Student: Which surface of the target does this nanobody cover?

Tutor: A mostly helical face of the bacterial ribonuclease VapC, where aromatic and aliphatic side chains lie among charged ones. Every structure and binding change here is computed, with nothing measured in a lab.

Student: The target sequence is: MKNYVLDTCAVSEWMKPQPDPGLIRWLHTADEDRLHLSVITLGEIRKGIEKLPDSPKRQRLVEWLTESLLTRFGRRILPVDAVVAQAWGRLAARLEQGGTSVESADVLIAATAESHGFTVVTRNVKHFEPTGVSLVCPWGE

The starting nanobody is: QLQLVESGGGLVQAGGSMRLSCAASRNINNYEVGWHRQAPGKQRELVAKIYGRVTYYADSVKGRFTISRDNTKNTVYLQMNSLKVEDTAVYYCAARPYLQVDLYWGQGTQVTVSS

Structure prediction before any mutation:
Amino acid sequence: MKNYVLDTCAVSEWMKPQPDPGLIRWLHTADEDRLHLSVITLGEIRKGIEKLPDSPKRQRLVEWLTESLLTRFGRRILPVDAVVAQAWGRLAARLEQGGTSVESADVLIAATAESHGFTVVTRNVKHFEPTGVSLVCPWGE
Amino acid sequence: QLQLVESGGGLVQAGGSMRLSCAASRNINNYEVGWHRQAPGKQRELVAKIYGRVTYYADSVKGRFTISRDNTKNTVYLQMNSLKVEDTAVYYCAARPYLQVDLYWGQGTQVTVSS
């Protein structure tokens, strides 16, 4: 049975009025116990919310993040510990030596997934392909 | 077009018990479903919620209230025991499908606890 790490784009899809039907169907049929988040994704989501002006929408997103997303995933939120940090360092060095520019957050998410033998769920396949991590893209199905 | 209909509210003596029901118009097995309440002059507050096999309770109701789900009836229950006058409020059922941000709300049911 495969385990997955949802990339930030997969999580932020839920913030849209009309999330992609392919992603919704995939998540509906997936075993929820095998879905994980990186702590990096939590940081990216919070950063996006903090950039919004004060509004009822911003308040709903804060409530959703803190009272729904965090509580539902619980132990399935994966930290960047020493093992993951070293995996990140090895991956980042390899990409730099190969002349590839990849955002630090994406490399950290990939290193997290690689350290656990998990597959990354992402819309941004081109961003992750250089990392060599196992990928799935359910958008547009 | 999810519809949520609360029932089971009414008048009860302090120390008594009451069960609220939230009937959904469709299957809600993987929804986050919660009970919120709003006392006169107060802001609406989360009381309890259930998602999957995990439950949450506000500190003010822990040990007294129990949330449960009957998936065959598309219904979520709130069993309220050892009721106090401060539990008097309109109780609302709210649900969100599959981690979506927006909540669907019921119309509410009044619970009045008399001393």
């Amino acid at each position: 049975m495969k385990n997955y790490v949802l990339d930030t784009c997969a999580v932020s899809e839920w913030m849209k009025p009309q999330p992609d039907p392919g992603l919704i169907r995939w998540l509906h049929t997936a075993d929820e116990d095998r879905l994980h988040l990186s702590v990096i994704t939590l940081g990216e989501i919070r950063k996006g919310i903090e950039k919004l002006p004060d509004s009822p929408k911003r308040q709903r997103l804060v409530e959703w993040l803190t009272e729904s997303l965090l509580t539902r995933f619980g132990r399935r939120i994966l930290p960047v510990d020493a093992v993951v940090a070293q995996a990140w360092g090895r991956l980042a060095a390899r990409l730099e030596q190969g002349g590839t520019s990849v955002e630090s957050a994406d490399v950290l998410i990939a290193a997290t997934a690689e350290s656990h033998g998990f597959t990354v769920v992402t819309r941004n396949v081109k961003h992750f392909e250089p990392t060599g991590v196992s990928l799935v893209c359910p958008w547009g199905e | 077009q999810l519809q949520l209909v609360e029932s089971g509210g009414g008048l009860v003596q302090a120390g008594g018990s009451m069960r609220l029901s939230c009937a959904a118009s469709r299957n809600i097995n993987n929804y986050e479903v919660g009970w919120h309440r709003q006392a006169p002059g107060k802001q609406r507050e989360l009381v309890a919620k259930i998602y999957g096999r995990v439950t949450y309770y506000a500190d003010s109701v822990k040990g007294r209230f129990t949330i449960s789900r009957d998936n065959t009836k598309n219904t979520v229950y709130l069993q309220m025991n050892s009721l106090k006058v401060e539990d008097t409020a309109v109780y609302y059922c709210a649900a969100r499908p599959y981690l979506q941000v927006d909540l669907y709300w019921g119309q509410g049911t009044q619970v009045t606890v008399s001393s």

Numbering runs sequentially along each chain, without an antibody scheme. What do the binder swaps Y98R/L99N/V101N do?

Tutor: They are predicted to impair binding greatly. In the starting CDR3 loop, Tyr98 only grazes the target, but Leu99 rests against target Phe73, and Val101 against target Met15, Arg60, Leu61 and Trp64. No reliable pose emerges, plausibly because polar replacements suit this greasy patch poorly.

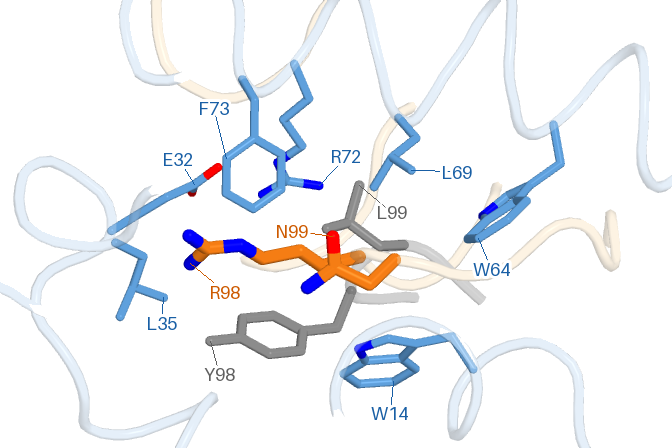
Y98R/L99N overlaid on the earlier pose near target Trp14, Trp64 and Phe73, with old side chains gray, new ones orange and target residues blue. The close-ups each come from a single predicted structure, whose polar contacts are dashed; some don't hold up in repeat predictions, and the text doesn't count them.

Student: What about R96Y/Q100R?

Tutor: A large predicted loss. In CDR3, Arg96 brushes target Trp64 and Ser68, and Gln100 brushes target Trp14 and Trp64. Such light contacts don't explain the result, and the candidate cannot be placed confidently.

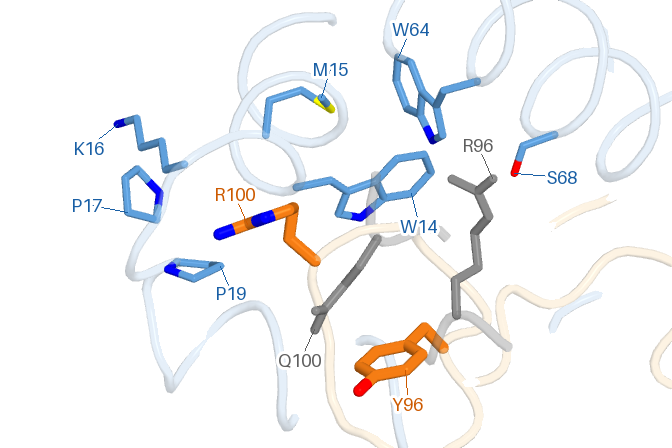
R96Y/Q100R near target Trp14, Pro17, Trp64 and Ser68.

Student: And E32L/L99G?

Tutor: The calculation strongly disfavors it. The binder's Glu32, in CDR1, hydrogen-bonds to target Ser68, which leucine's side chain cannot do, while glycine leaves nothing to lean on target Phe73. Either could matter, but the new pose is uncertain.

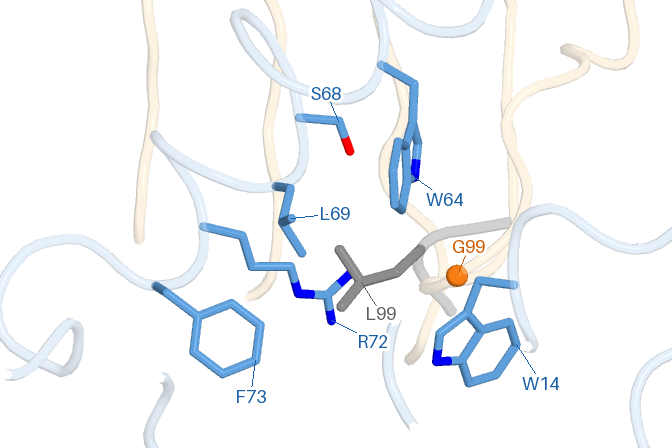
L99G overlaid on the earlier pose near target Trp64 and Phe73.

Student: How does Y98G/Q100G fare?

Tutor: It is expected to hurt. Both original side chains merely skim the target, including its Trp14. Two glycines may loosen CDR3, though there is no dependable structure to check.

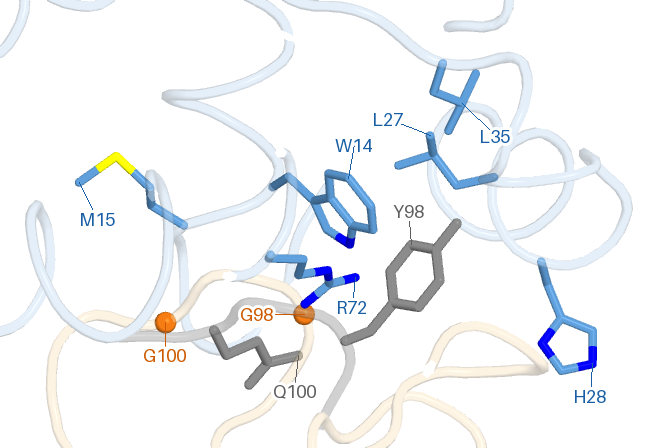
Y98G/Q100G near target Trp14, Leu35 and Arg72.

Student: What happens with R96K/Y98K?

Tutor: The predicted effect is strongly negative. Lysine keeps the charge at binder position 96 but adds one at 98, where tyrosine lightly meets target Trp14, Leu35 and Arg72. Repulsion from that arginine is possible, although the new contacts are unresolved.

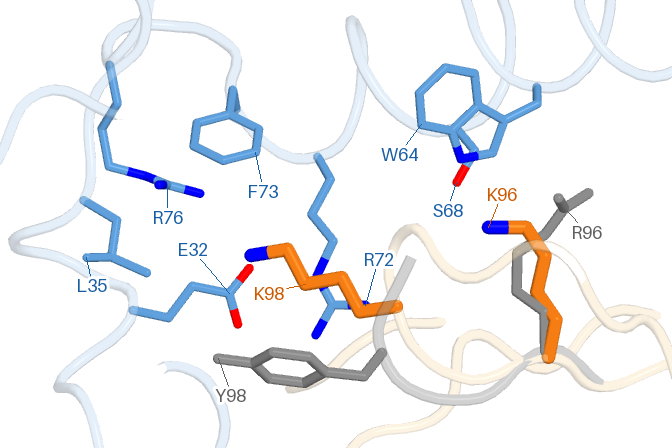
R96K/Y98K overlaid on the earlier pose near target Trp64 and Arg72.

Student: And Y98T/D102K?

Tutor: Binding is predicted to be much impaired. Asp102 in CDR3 forms a salt bridge with target Arg60, so lysine probably turns attraction into repulsion. With no trustworthy pose and two swaps together, threonine's share is unknown.

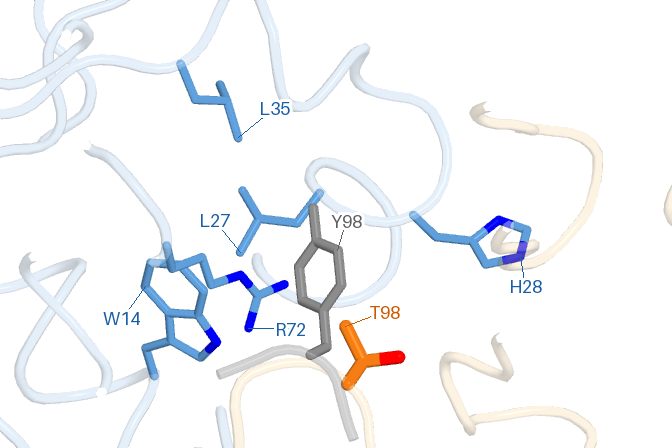
Y98T near target Trp14, His28 and Arg72.

Student: What about N30Y/E32D, in CDR1?

Tutor: It is expected to hurt badly. Binder Asn30 hydrogen-bonds through its backbone to target Arg72, and tyrosine's bulk might disturb that. Aspartate may be too short to reach target Ser68 as glutamate does. The candidate's own placement is unclear.

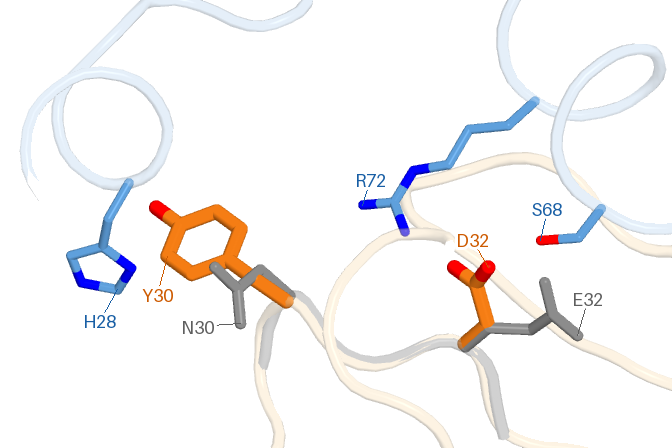
N30Y/E32D overlaid on the earlier pose near target His28, Ser68 and Arg72.

Student: How about Y51Q/L99D?

Tutor: A predicted loss. Tyr51 in CDR2 lies against target Thr71 and Arg72, hydrogen-bonding to the threonine. No firm pose results, perhaps because glutamine lacks the ring's broad surface and aspartate brings charge toward target Phe73.

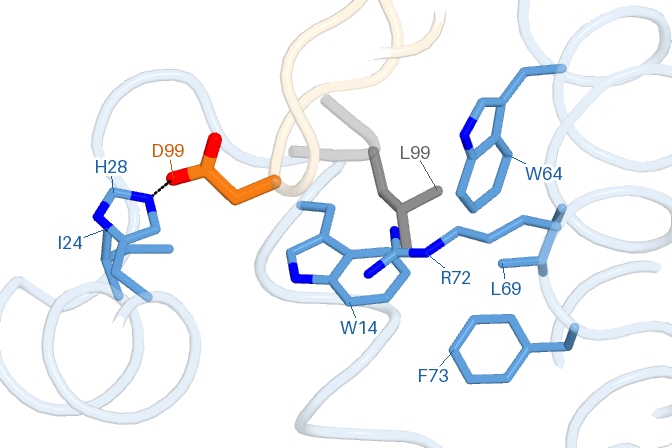
L99D near target Trp14, Trp64 and Phe73.

Student: And L99I/D102N?

Tutor: This candidate is heavily disfavored by the calculation. Isoleucine branches closer to the backbone than leucine, possibly fitting differently against target Phe73, and neutral asparagine cannot keep the salt bridge to target Arg60. Both swaps look mild, yet no convincing complex appears.

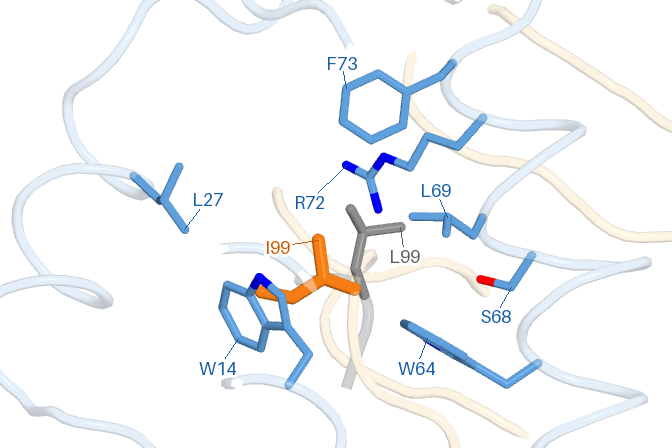
L99I overlaid on the earlier pose near target Trp64 and Phe73.

Student: What does Y51R/V101P do?

Tutor: It is predicted to impair binding. Arginine would put a like charge beside target Arg72, and proline could bend CDR3 where valine nestles against target Met15, Leu61 and Trp64. Both are inferences, as the pose is unsettled.

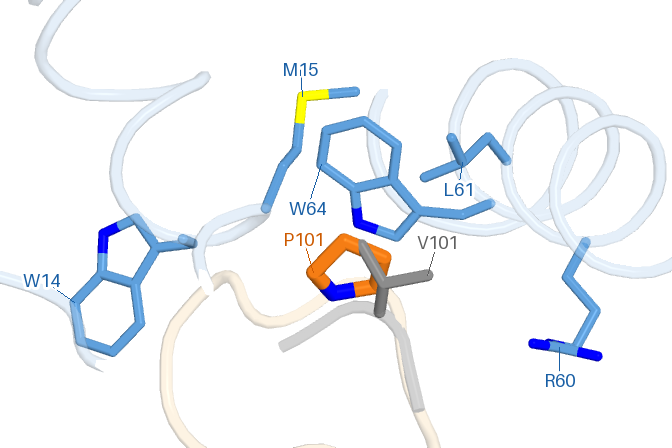
V101P near target Met15, Leu61 and Trp64.

Student: And K49N/Q100W?

Tutor: A large predicted loss. Lys49 in CDR2 donates a hydrogen bond to the backbone of target Glu67, which asparagine may not reach. Tryptophan might crowd target Trp14 and Trp64, which glutamine only brushes. The new arrangement is unreliable, and the start remains the working design.

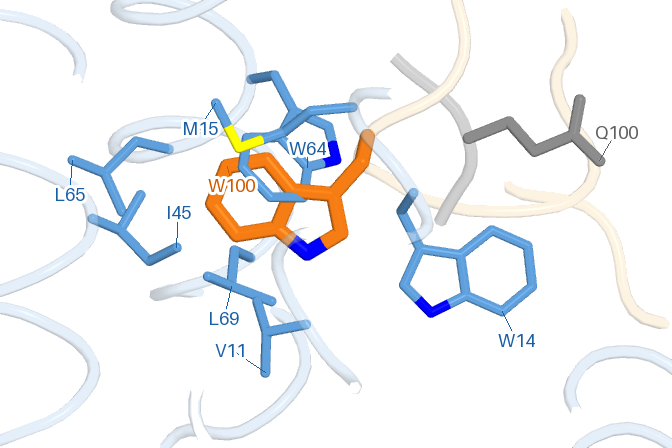
Q100W overlaid on the earlier pose near target Trp14, Met15 and Trp64.

Student: What about Q100R/L103K?

Tutor: It is predicted to improve binding and becomes the working design. In CDR3, Arg100 goes beyond glutamine's faint contacts, hydrogen-bonding to the backbone of target Pro17 and lying against target Pro19. Leu103 has no steady partner, whereas Lys103 forms a salt bridge with target Glu63. Long, positive side chains seem to suit this backbone oxygen and acidic group.

Elsewhere, binder Lys49 gains a hydrogen bond to target Thr71, while binder Tyr51 loses its earlier bond and packing there. Binder Arg96 settles against target Ser68, and binder Leu99 meets target Ile24 but loses its backbone bond to target Trp64. Neither swap earns sole credit, particularly as Q100R is disfavored alongside R96Y.

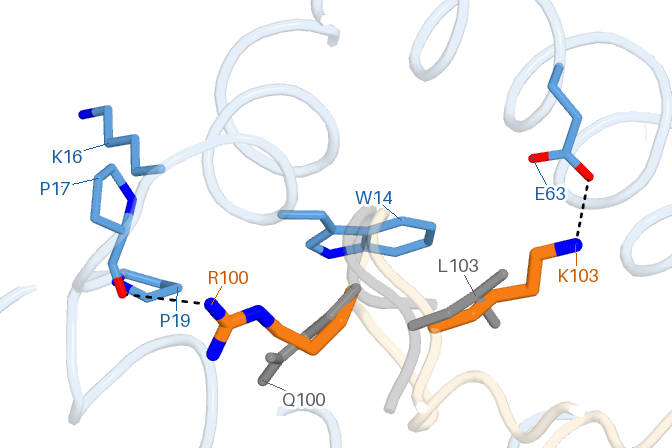
Q100R/L103K near target Pro17, Pro19 and Glu63.

Student: How does E32H/Y98E fare from there?

Tutor: The predicted effect is sharply negative. In the working design, binder Glu32 bonds to target Ser68, and binder Tyr98 rests on the target's His28, Glu32 and Arg72. Histidine may lose that bond, and the new glutamate may repel the target's Glu32, though no credible pose shows this.

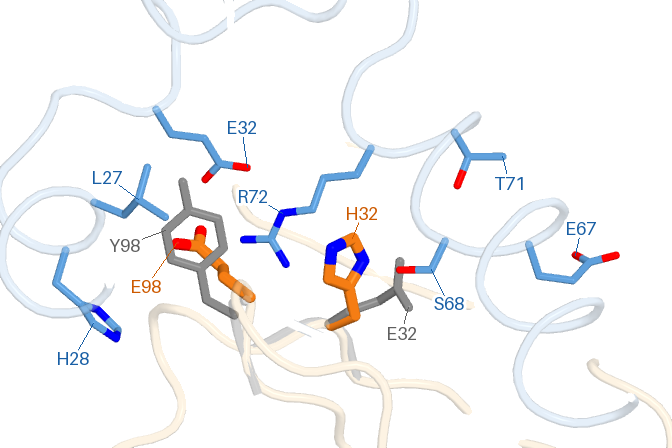
E32H/Y98E overlaid on the earlier pose near target His28, Glu32, Ser68 and Arg72.

Student: And E32N/V101R?

Tutor: It is expected to hurt greatly. Asparagine shortens and neutralizes the partner of target Ser68, while arginine would push charge into valine's hydrophobic seat among target Met15, Leu61 and Trp64. Either might explain why the binder finds no clear position.

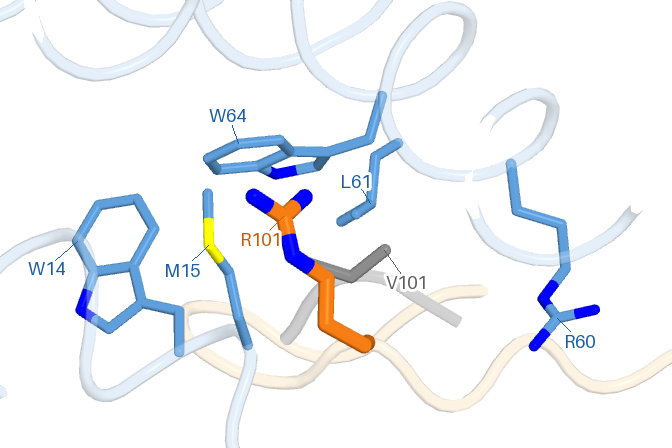
V101R overlaid on the earlier pose near target Met15, Leu61 and Trp64.

Student: What happens with E32W/Y51L/D102Q?

Tutor: The calculation strongly disfavors it. Binder Glu32 bonds to target Ser68, binder Tyr51 now to the backbone of target Thr71 and Arg72, and binder Asp102 pairs with target Arg60. The replacements remove both acids and the hydroxyl, probably sacrificing those links, but their contacts are undetermined.

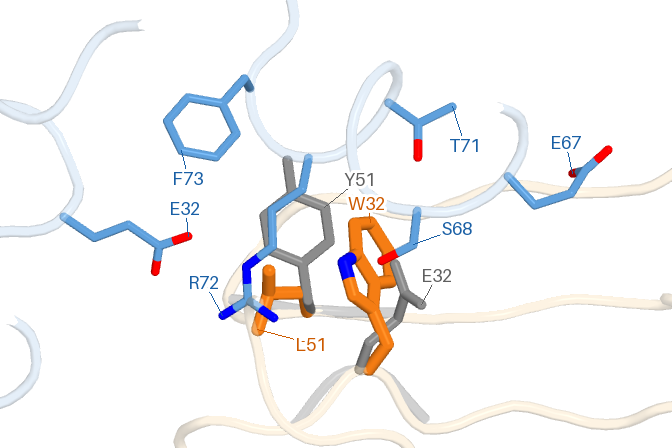
E32W/Y51L overlaid on the earlier pose near target Ser68, Thr71 and Arg72.

Student: And V54R/Y98T/L99Y?

Tutor: A predicted gain, so all three swaps join the working design. In CDR2, Val54 has no lasting contact, but Arg54 forms a salt bridge with target Asp33, despite the like charge of target Arg76 nearby. Binder Thr98 retains contact with target His28 and Arg72 while giving up target Glu32. Binder Tyr99 keeps leucine's packing against target Trp14, Leu27 and His28, leaves target Ile24, and both touches and hydrogen-bonds to target Glu32. A hydroxyl-tipped ring plausibly suits this boundary between greasy and acidic surface.

Binder Asn30 also gains contact with target His28, and new salt bridges join binder Glu32 to target Arg72 and binder Arg53 to target Asp33. No swap's contribution is isolated.

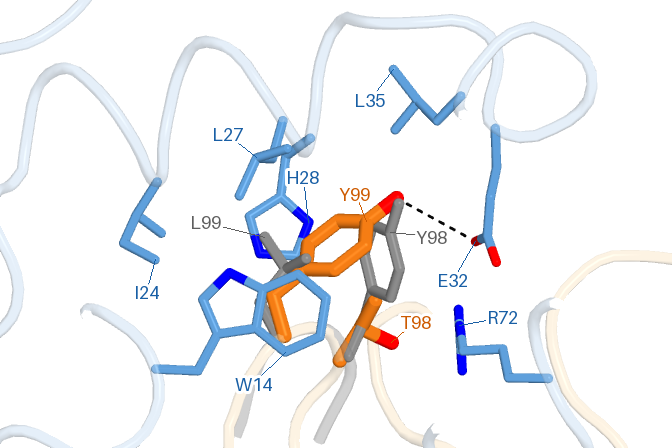
Y98T/L99Y near target Trp14, Leu27, His28, Glu32 and Arg72.

Student: Which design is best overall?

Tutor: The one carrying V54R/Y98T/L99Y/Q100R/L103K, a large predicted gain over the start, with moderate confidence in its modelled interface.

Its sequence is: QLQLVESGGGLVQAGGSMRLSCAASRNINNYEVGWHRQAPGKQRELVAKIYGRRTYYADSVKGRFTISRDNTKNTVYLQMNSLKVEDTAVYYCAARPTYRVDKYWGQGTQVTVSS

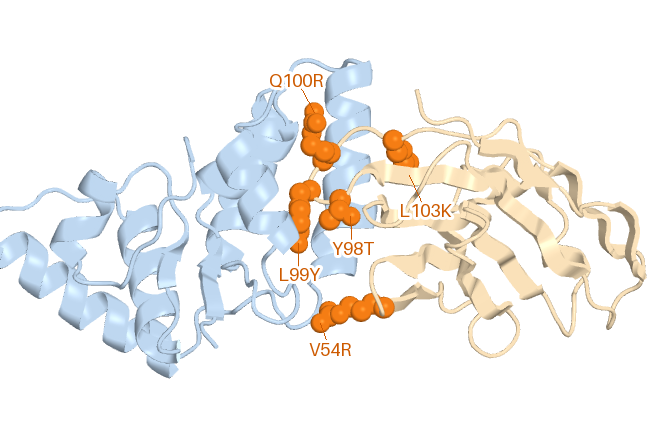
The whole final complex, with the target pale blue, the binder pale orange and side chains that differ from the start as orange spheres.

Student: So what does this target want from a binder?

Tutor: The predictions favor a hydrophobic center in CDR3, with Val101 against target Met15, Leu61 and Trp64, and Tyr99 against target Trp14 and Leu27. Around it they favor complementary charges: binder acids at 102 and 32 facing target Arg60 and Arg72, Lys103 facing target Glu63 and Glu67, Arg96 facing target Glu63, and arginines at 53 and 54 facing target Asp33. Binder Lys49, Tyr51 and Arg100 add hydrogen bonds to the target's backbone.

They disfavor combinations that put charge, small polar residues, glycine or proline at binder positions 99 and 101, or that replace binder Glu32, Tyr51 or Asp102. Since every candidate changes several residues, each positional preference remains an inference.